User: How does a nanobody grip a helical surface where charged arginines lie among greasy tryptophans and aliphatic side chains? That is the problem posed by this site on the bacterial protein FlgN.

Target sequence: MNKQDSSLWRDLISNLREQRRHVHALISLSREQTHVLAEADVERLAEITRQQAEHLDEIDVLEHQRKEIIRRVGESMGLRAQPPTLSDCAQIAPEQVSRTLKWLQRELVQEVRQLQMLNERNRTLVNHAAETVNMWLALVVNAAYNQMGYHPQAAAETAVILNAEV

Starting nanobody: QVQLAETGGGLVQPGGARTLSCAASESISSLDSMGWYRQAPGKPRELVAEIDNNGDTLYGDSLKGRFTISRDNAANTVNLQMNNLAPEDTALYYCNAFILTDDRLGEYWGQGTQVTVSS

Here is the predicted structure of the unmutated complex.
Amino acid sequence: MNKQDSSLWRDLISNLREQRRHVHALISLSREQTHVLAEADVERLAEITRQQAEHLDEIDVLEHQRKEIIRRVGESMGLRAQPPTLSDCAQIAPEQVSRTLKWLQRELVQEVRQLQMLNERNRTLVNHAAETVNMWLALVVNAAYNQMGYHPQAAAETAVILNAEV
Amino acid sequence: QVQLAETGGGLVQPGGARTLSCAASESISSLDSMGWYRQAPGKPRELVAEIDNNGDTLYGDSLKGRFTISRDNAANTVNLQMNNLAPEDTALYYCNAFILTDDRLGEYWGQGTQVTVSS
Repeated sequence: MNKQDSSLWRDLISNLREQRRHVHALISLSREQTHVLAEADVERLAEITRQQAEHLDEIDVLEHQRKEIIRRVGESMGLRAQPPTLSDCAQIAPEQVSRTLKWLQRELVQEVRQLQMLNERNRTLVNHAAETVNMWLALVVNAAYNQMGYHPQAAAETAVILNAEV
Repeated sequence: QVQLAETGGGLVQPGGARTLSCAASESISSLDSMGWYRQAPGKPRELVAEIDNNGDTLYGDSLKGRFTISRDNAANTVNLQMNNLAPEDTALYYCNAFILTDDRLGEYWGQGTQVTVSS
């Protein structure tokens, strides 16, 4: 393995490890988000959302860099695939690097799947909370209308807030 | 090639505590990071904790607060303090290390130490 190739392999491994740090931070934030949603702590929810956005921005930068590193590996090593994949790189890497890349790929895929499941659960909780708020608003509006002689049918038309929950 | 040796496993009562230690065949300050993974039967191996040369830590899902990783440069070990253990913590615990700075580039693993939590 020459110096330039070793540098590309090191950069690829370092990139994947840094991505994992951000994914683990997102998993931790998403678990806290579940708790915070249950307690309706709006201020903490806003802070969590801000931190999530920061980690996602960093992952986007790292993903662009990963694709460039993989492209350079493909050019340096004569890979046929266009564009080459992480799996293509792992197949042609020196044994120790190949094992490390395959392991990091497996860990990252599992961790991203875990994050996706947590985020879907939080989306479900937000949707359930929105339904509860809509039901509460309908009850409050109906109570106000009944007190003043109004009919509750008009209240139901004001209860749609789907995209503001995240 | 770095060799890693785990100690401290064994049988533990629920709610108990245990410290795992990982000794390295070279100075731990020459490794870019060290960490702990665990694998329960029929489950994939998962991150428990990692600590790098700067002292920055990374914890697996839902483990922060019960588990603490630390470096002991004098003893040349990386330790995992596990508190309030539960049956779901039963697993084979592996030490690992990363080297990023020479031709040994990659990850290295110990043989593992079993932790069993039973009522």

Reply: It has to bury nonpolar surface while finding partners for the charges it covers. Every structure and outcome here is computed, and none has been confirmed by experiment. Numbering is sequential along each chain, with no antibody scheme.

Initially, the binder's E50 and D52 in CDR2 pair with the target's R17 and R21. CDR3 reaches the target's W9, R10, I13 and the helix bearing Q96, T100 and W103, while the framework meets R20, H24 and R31.

User: The first trial mutates the binder's CDR3 with R104G/L105D/G106W. What happens?

Reply: It is predicted to impair binding severely, and no reliable pose emerges. L105 lies against the target's W9, R10, I13 and V97, a largely greasy pocket that probably suits aspartate poorly. Tryptophan could also crowd the loop at 106, so the blame is shared.

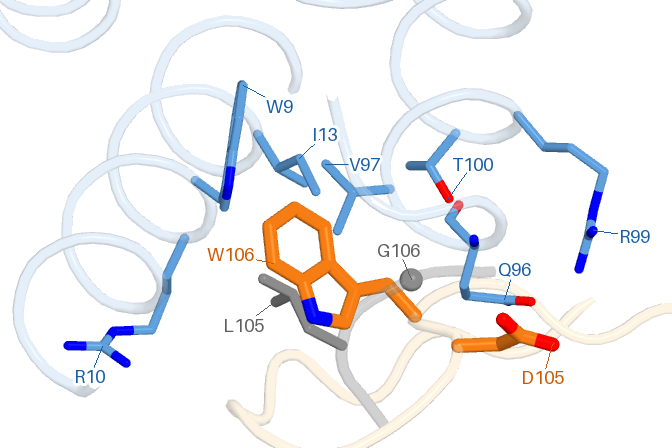
G106W and L105D overlaid on the earlier pose near the target's W9, I13 and T100, with old side chains gray, new ones orange and target residues blue. Here and below, any dashes link polar atoms that lie close in one sampled model; a bond that most other predictions lack is treated as absent in the text.

User: What about D52M/R104E/E107P?

Reply: This outperforms the start in silico and becomes the current lead. M52 trades a salt bridge for nonpolar contact with the target's R21, and E104 only grazes Q96. P107 still rests on the target's T100 and W103 but gives up backbone hydrogen bonds. Elsewhere, the binder's D32 pairs with the target's R17, and its L105 backbone bonds to T100. No single mutation can be credited.

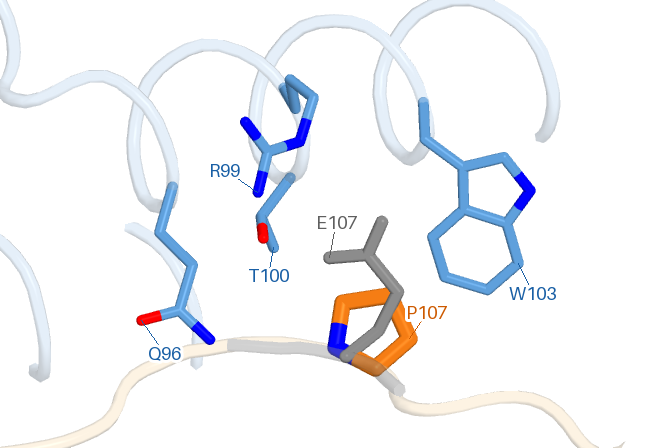
E107P beside the target's Q96, T100 and W103.

User: Next is D32Y/E104S/L105F, spanning CDR1 and CDR3.

Reply: It is predicted to diminish binding, so the lead stands. Y32 leans on the target's R17 where aspartate formed a salt bridge. F105 touches the target's R10, I13 and V97 but loses W9, while S104 remains peripheral. The lost charge pair or the altered pocket fit could be responsible.

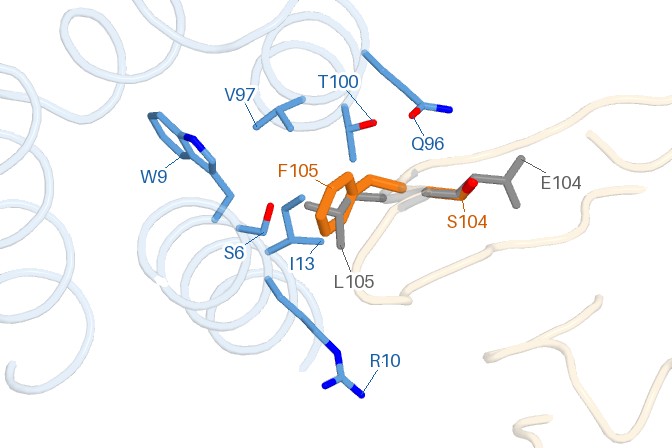
L105F and E104S with the target's W9, R10, I13 and V97.

User: How does S33T/G106Y/Y108F fare?

Reply: It underperforms badly in silico, with no dependable placement. In the lead, the binder's S33 and Y108 hydrogen bond to the target's R17 and Q96, respectively. Phenylalanine lacks the hydroxyl, threonine adds a branch, and tyrosine may not fit where glycine sits.

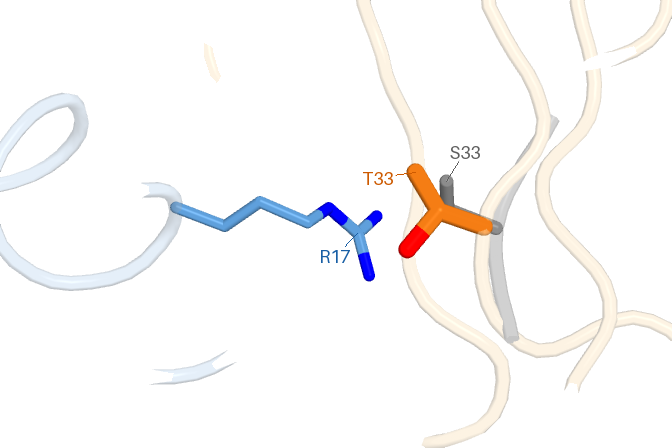
S33T superimposed on the earlier pose by the target's R17.

User: And L100I/D102S/P107E, all in CDR3?

Reply: The set is predicted to be very harmful, leaving the pose uncertain. Serine cannot reproduce D102's salt bridge to the target's R10, and isoleucine reshapes a side chain lying against R10 and I13. Glutamate at 107 docks in the starting design, so it is unlikely to be the whole explanation.

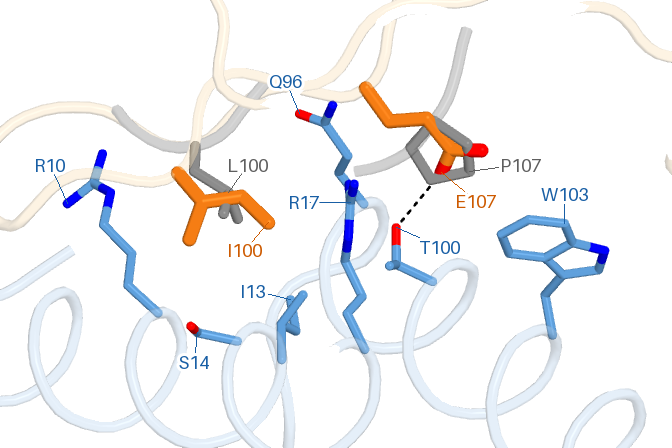
L100I and P107E with the target's R10, I13, T100 and W103.

User: What does M52D/L105E/P107H do?

Reply: Predicted binding diminishes sharply, and no convincing complex forms. D52 merely restores the starting residue. Suspicion falls more on glutamate replacing the leucine beside the target's W9 and V97, or on histidine replacing the proline against T100 and W103.

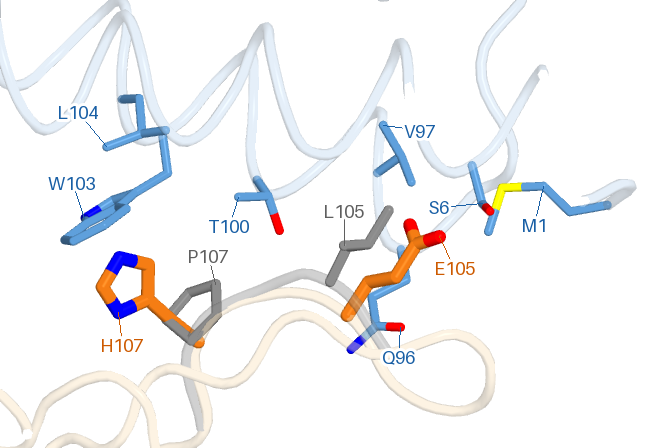
L105E and P107H laid over the earlier pose near the target's V97, T100 and W103.

User: Now consider M52E/E104R/P107Y.

Reply: This is predicted to boost binding and takes over as the current lead. E52 forms salt bridges with the target's R17 and R21, though the binder's D32 lets go of R17. Y107 lies against the target's R17, T100, W103 and L104, hydrogen bonds to R17, and bonds through its backbone to Q96 and T100. It thus ties both helices together. The restored R104 has no lasting contact, so E52 and Y107 are the likelier contributors.

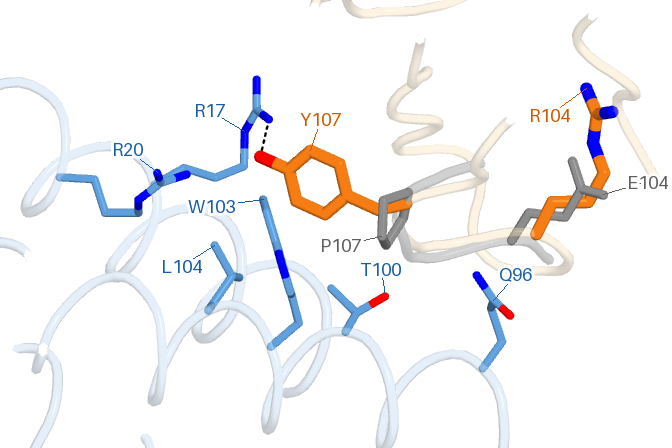
P107Y and E104R with the target's R17, T100, W103 and L104.

User: From there, what about Y59H/F98H/L105K?

Reply: It is predicted to impair binding greatly, and the docking becomes unreliable. Y59, in CDR2, only brushes the target's H24. F98, in CDR3, covers the target's I13 and R17, and L105 fills the neighboring pocket. Making both more polar plausibly costs hydrophobic burial, and lysine brings positive charge near the target's R10.

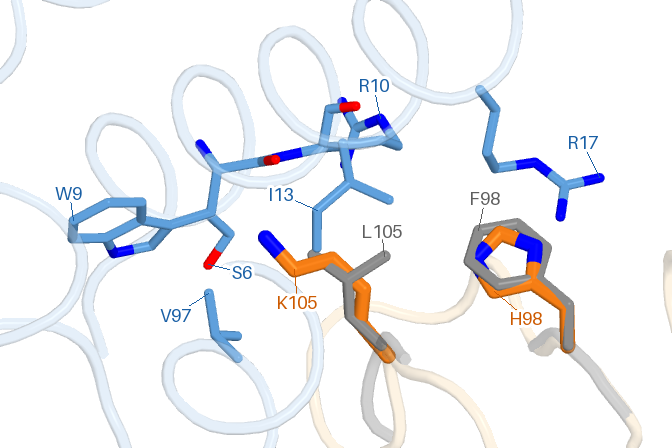
L105K and F98H placed on the earlier pose among the target's W9, R10, I13 and R17.

User: What does L105V do by itself?

Reply: It underperforms the lead in silico. Valine touches the target's Q96 and V97 but no longer reaches W9, R10 or I13, and the binder's Y107 loses part of its hold on R17 and Q96. Since both side chains are hydrophobic, leucine's extra reach seems to matter.

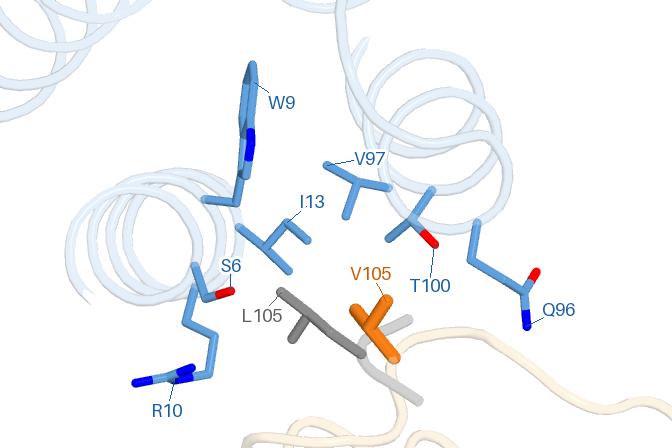
L105V with the target's W9, R10, I13, Q96 and V97.

User: And Y107L by itself?

Reply: This is predicted to be very harmful. Leucine keeps only the contact with the target's W103, losing R17, T100, L104 and the hydrogen bonds. New contacts from the binder's F98 and L100 do not compensate. Tyrosine's long ring and hydroxyl appear to span a gap that leucine cannot.

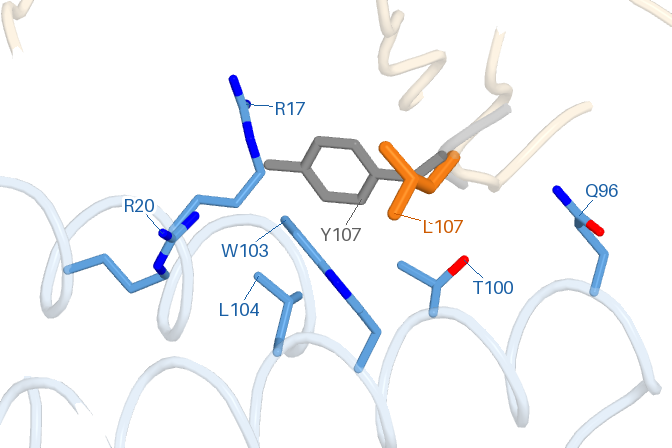
Y107L between the target's R17, T100, W103 and L104.

User: How about L100N/D102A/G106K?

Reply: It underperforms by a wide margin in silico. N100 gains hydrogen bonds to the target's R10 and S14, and K106 meets Q96. However, A102 forfeits the salt bridge to R10, and the binder's L105 and Y107 both lose contacts. The added hydrogen bonds apparently cannot repay those losses.

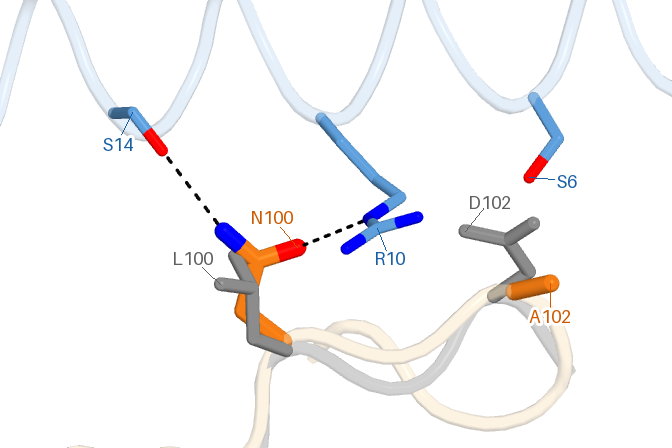
L100N and D102A beside the target's S6, R10 and S14.

User: What comes of Y59D/G106A/Y107W?

Reply: Binding is predicted to be heavily impaired, with no trustworthy pose. Tryptophan is aromatic, but it is bulkier and lacks the hydroxyl that Y107 offers the target's R17. Alanine might also restrict a backbone shape that glycine allows. Y59 has little target contact, so its part is unclear.

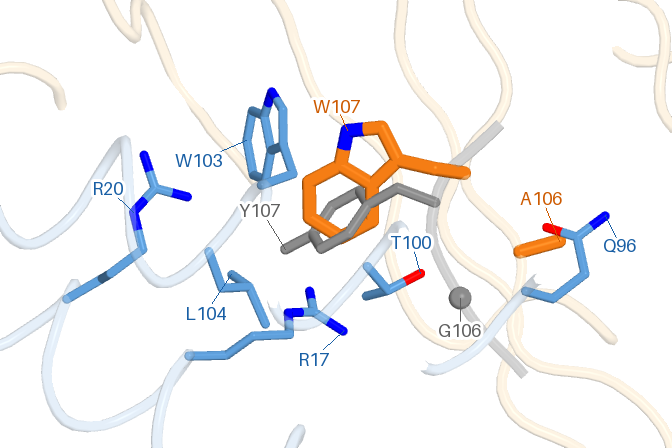
Y107W and G106A near the target's R17, Q96, T100 and W103.

User: And F98Q/G106Y/Y107D?

Reply: The prediction is for greatly diminished binding and an unresolved pose. The binder loses the rings that meet the target's I13, R17 and W103, while gaining one at a glycine that just skims Q96 and T100. Aspartate is probably too short and polar to replace Y107.

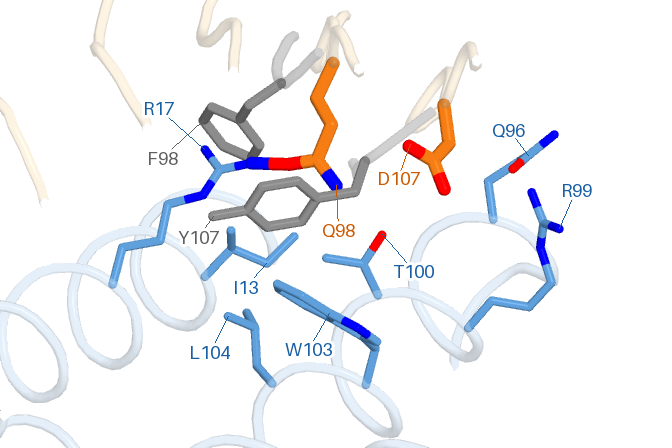
Y107D and F98Q with the target's I13, R17, T100 and W103.

User: What is the result for S33T/L100S/Y107K?

Reply: It is predicted to be highly harmful, with no settled binding mode. Lysine would set a positive charge near the target's R17, where tyrosine hydrogen bonds. Serine removes leucine's bulk against R10. S33 has only a glancing contact with R17 in this lead, so threonine's role is uncertain.

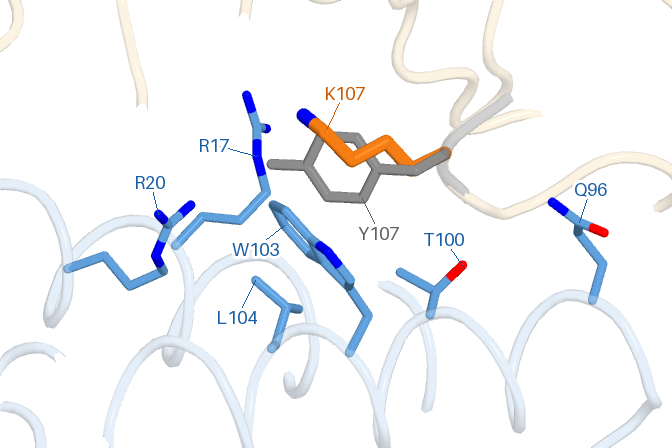
Y107K facing the target's R17, R20 and W103.

User: Then R104T/G106R/Y107D?

Reply: This also underperforms severely in silico and yields no credible pose. The binder's R104 has no steady partner to lose. Likelier causes are the missing tyrosine ring against the target's T100 and W103, and a long arginine at 106, though these mutations cannot be separated.

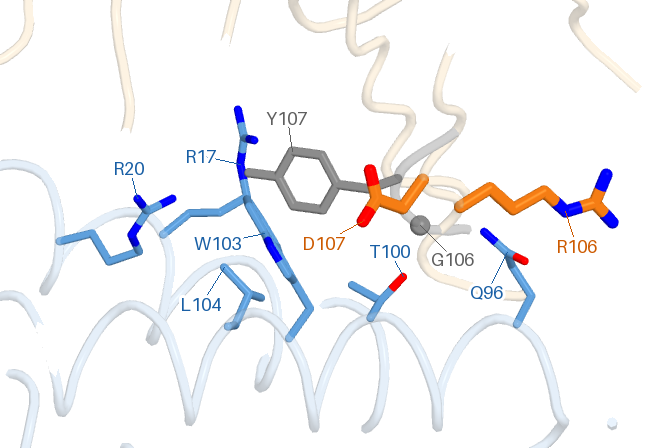
Y107D and G106R mapped onto the earlier pose near the target's R17, Q96 and W103.

User: How does S33L/D102T/L105I compare?

Reply: It is predicted to impair binding drastically, with no firm placement. Threonine removes the charge paired with the target's R10, and leucine adds bulk near R17. Isoleucine branches next to the backbone, as valine does, and may fit the pocket by the target's W9 poorly.

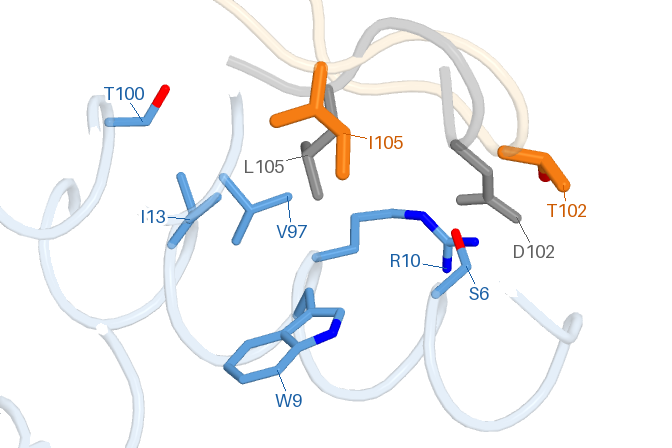
L105I and D102T with the target's S6, W9, R10 and I13.

User: What about E52Y alone, in CDR2?

Reply: It is predicted to diminish binding steeply. Tyrosine rests against the target's R21, but the salt bridges to R17 and R21 vanish. Charge pairing therefore seems valuable in this lead, although neutral methionine is tolerated in the earlier one, where the binder's D32 pairs with R17.

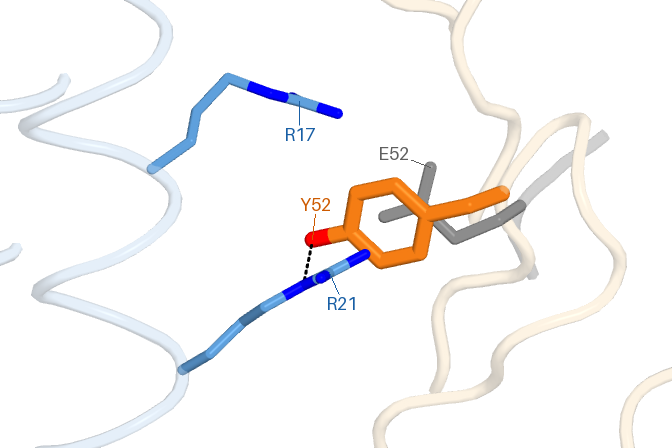
E52Y beside the target's R17 and R21.

User: And F98L alone, in CDR3?

Reply: It is predicted to improve binding and becomes the current lead. Leucine stays against the target's R17 and gives up I13, so the contacts do not explain the gain. A smaller hydrophobic side chain may simply fit more comfortably.

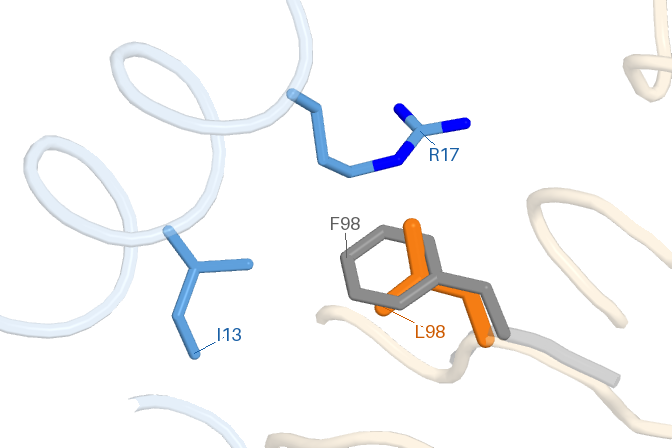
F98L next to the target's I13 and R17.

User: Which design is best overall?

Reply: That one, which far outperforms the start in silico and has a confidently modelled interface. Its net mutations are D52E/F98L/E107Y.

Final nanobody: QVQLAETGGGLVQPGGARTLSCAASESISSLDSMGWYRQAPGKPRELVAEIENNGDTLYGDSLKGRFTISRDNAANTVNLQMNNLAPEDTALYYCNALILTDDRLGYYWGQGTQVTVSS

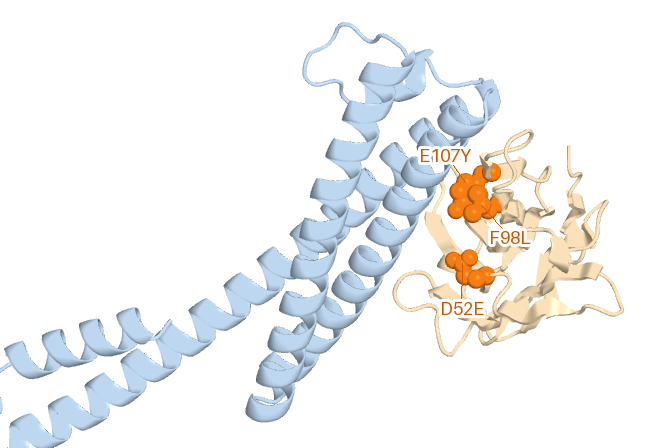
The whole final complex, with the target pale blue, the binder pale orange and side chains that differ from the start as orange spheres.

User: So what does this target want from a binder?

Reply: The predictions favor acids facing its arginines: the binder's E50 and E52 for R17 and R21, D102 for R10, and D61 for R31. They favor tyrosine at binder position 107, linking the target's R17 to T100 and W103, leucine at 105 for the pocket of W9, R10, I13 and V97, and leucine over phenylalanine at 98. The framework's Y37 and W109 also cover the target's W103, though neither is tested.

Avoid shortening L105, swapping Y107 for leucine or replacing E52 with tyrosine, since each is predicted to be harmful alone. Charges at binder position 105, polar residues at 98, loss of D102 and any replacement of G106 also look unfavorable, but that evidence comes only from combined mutations.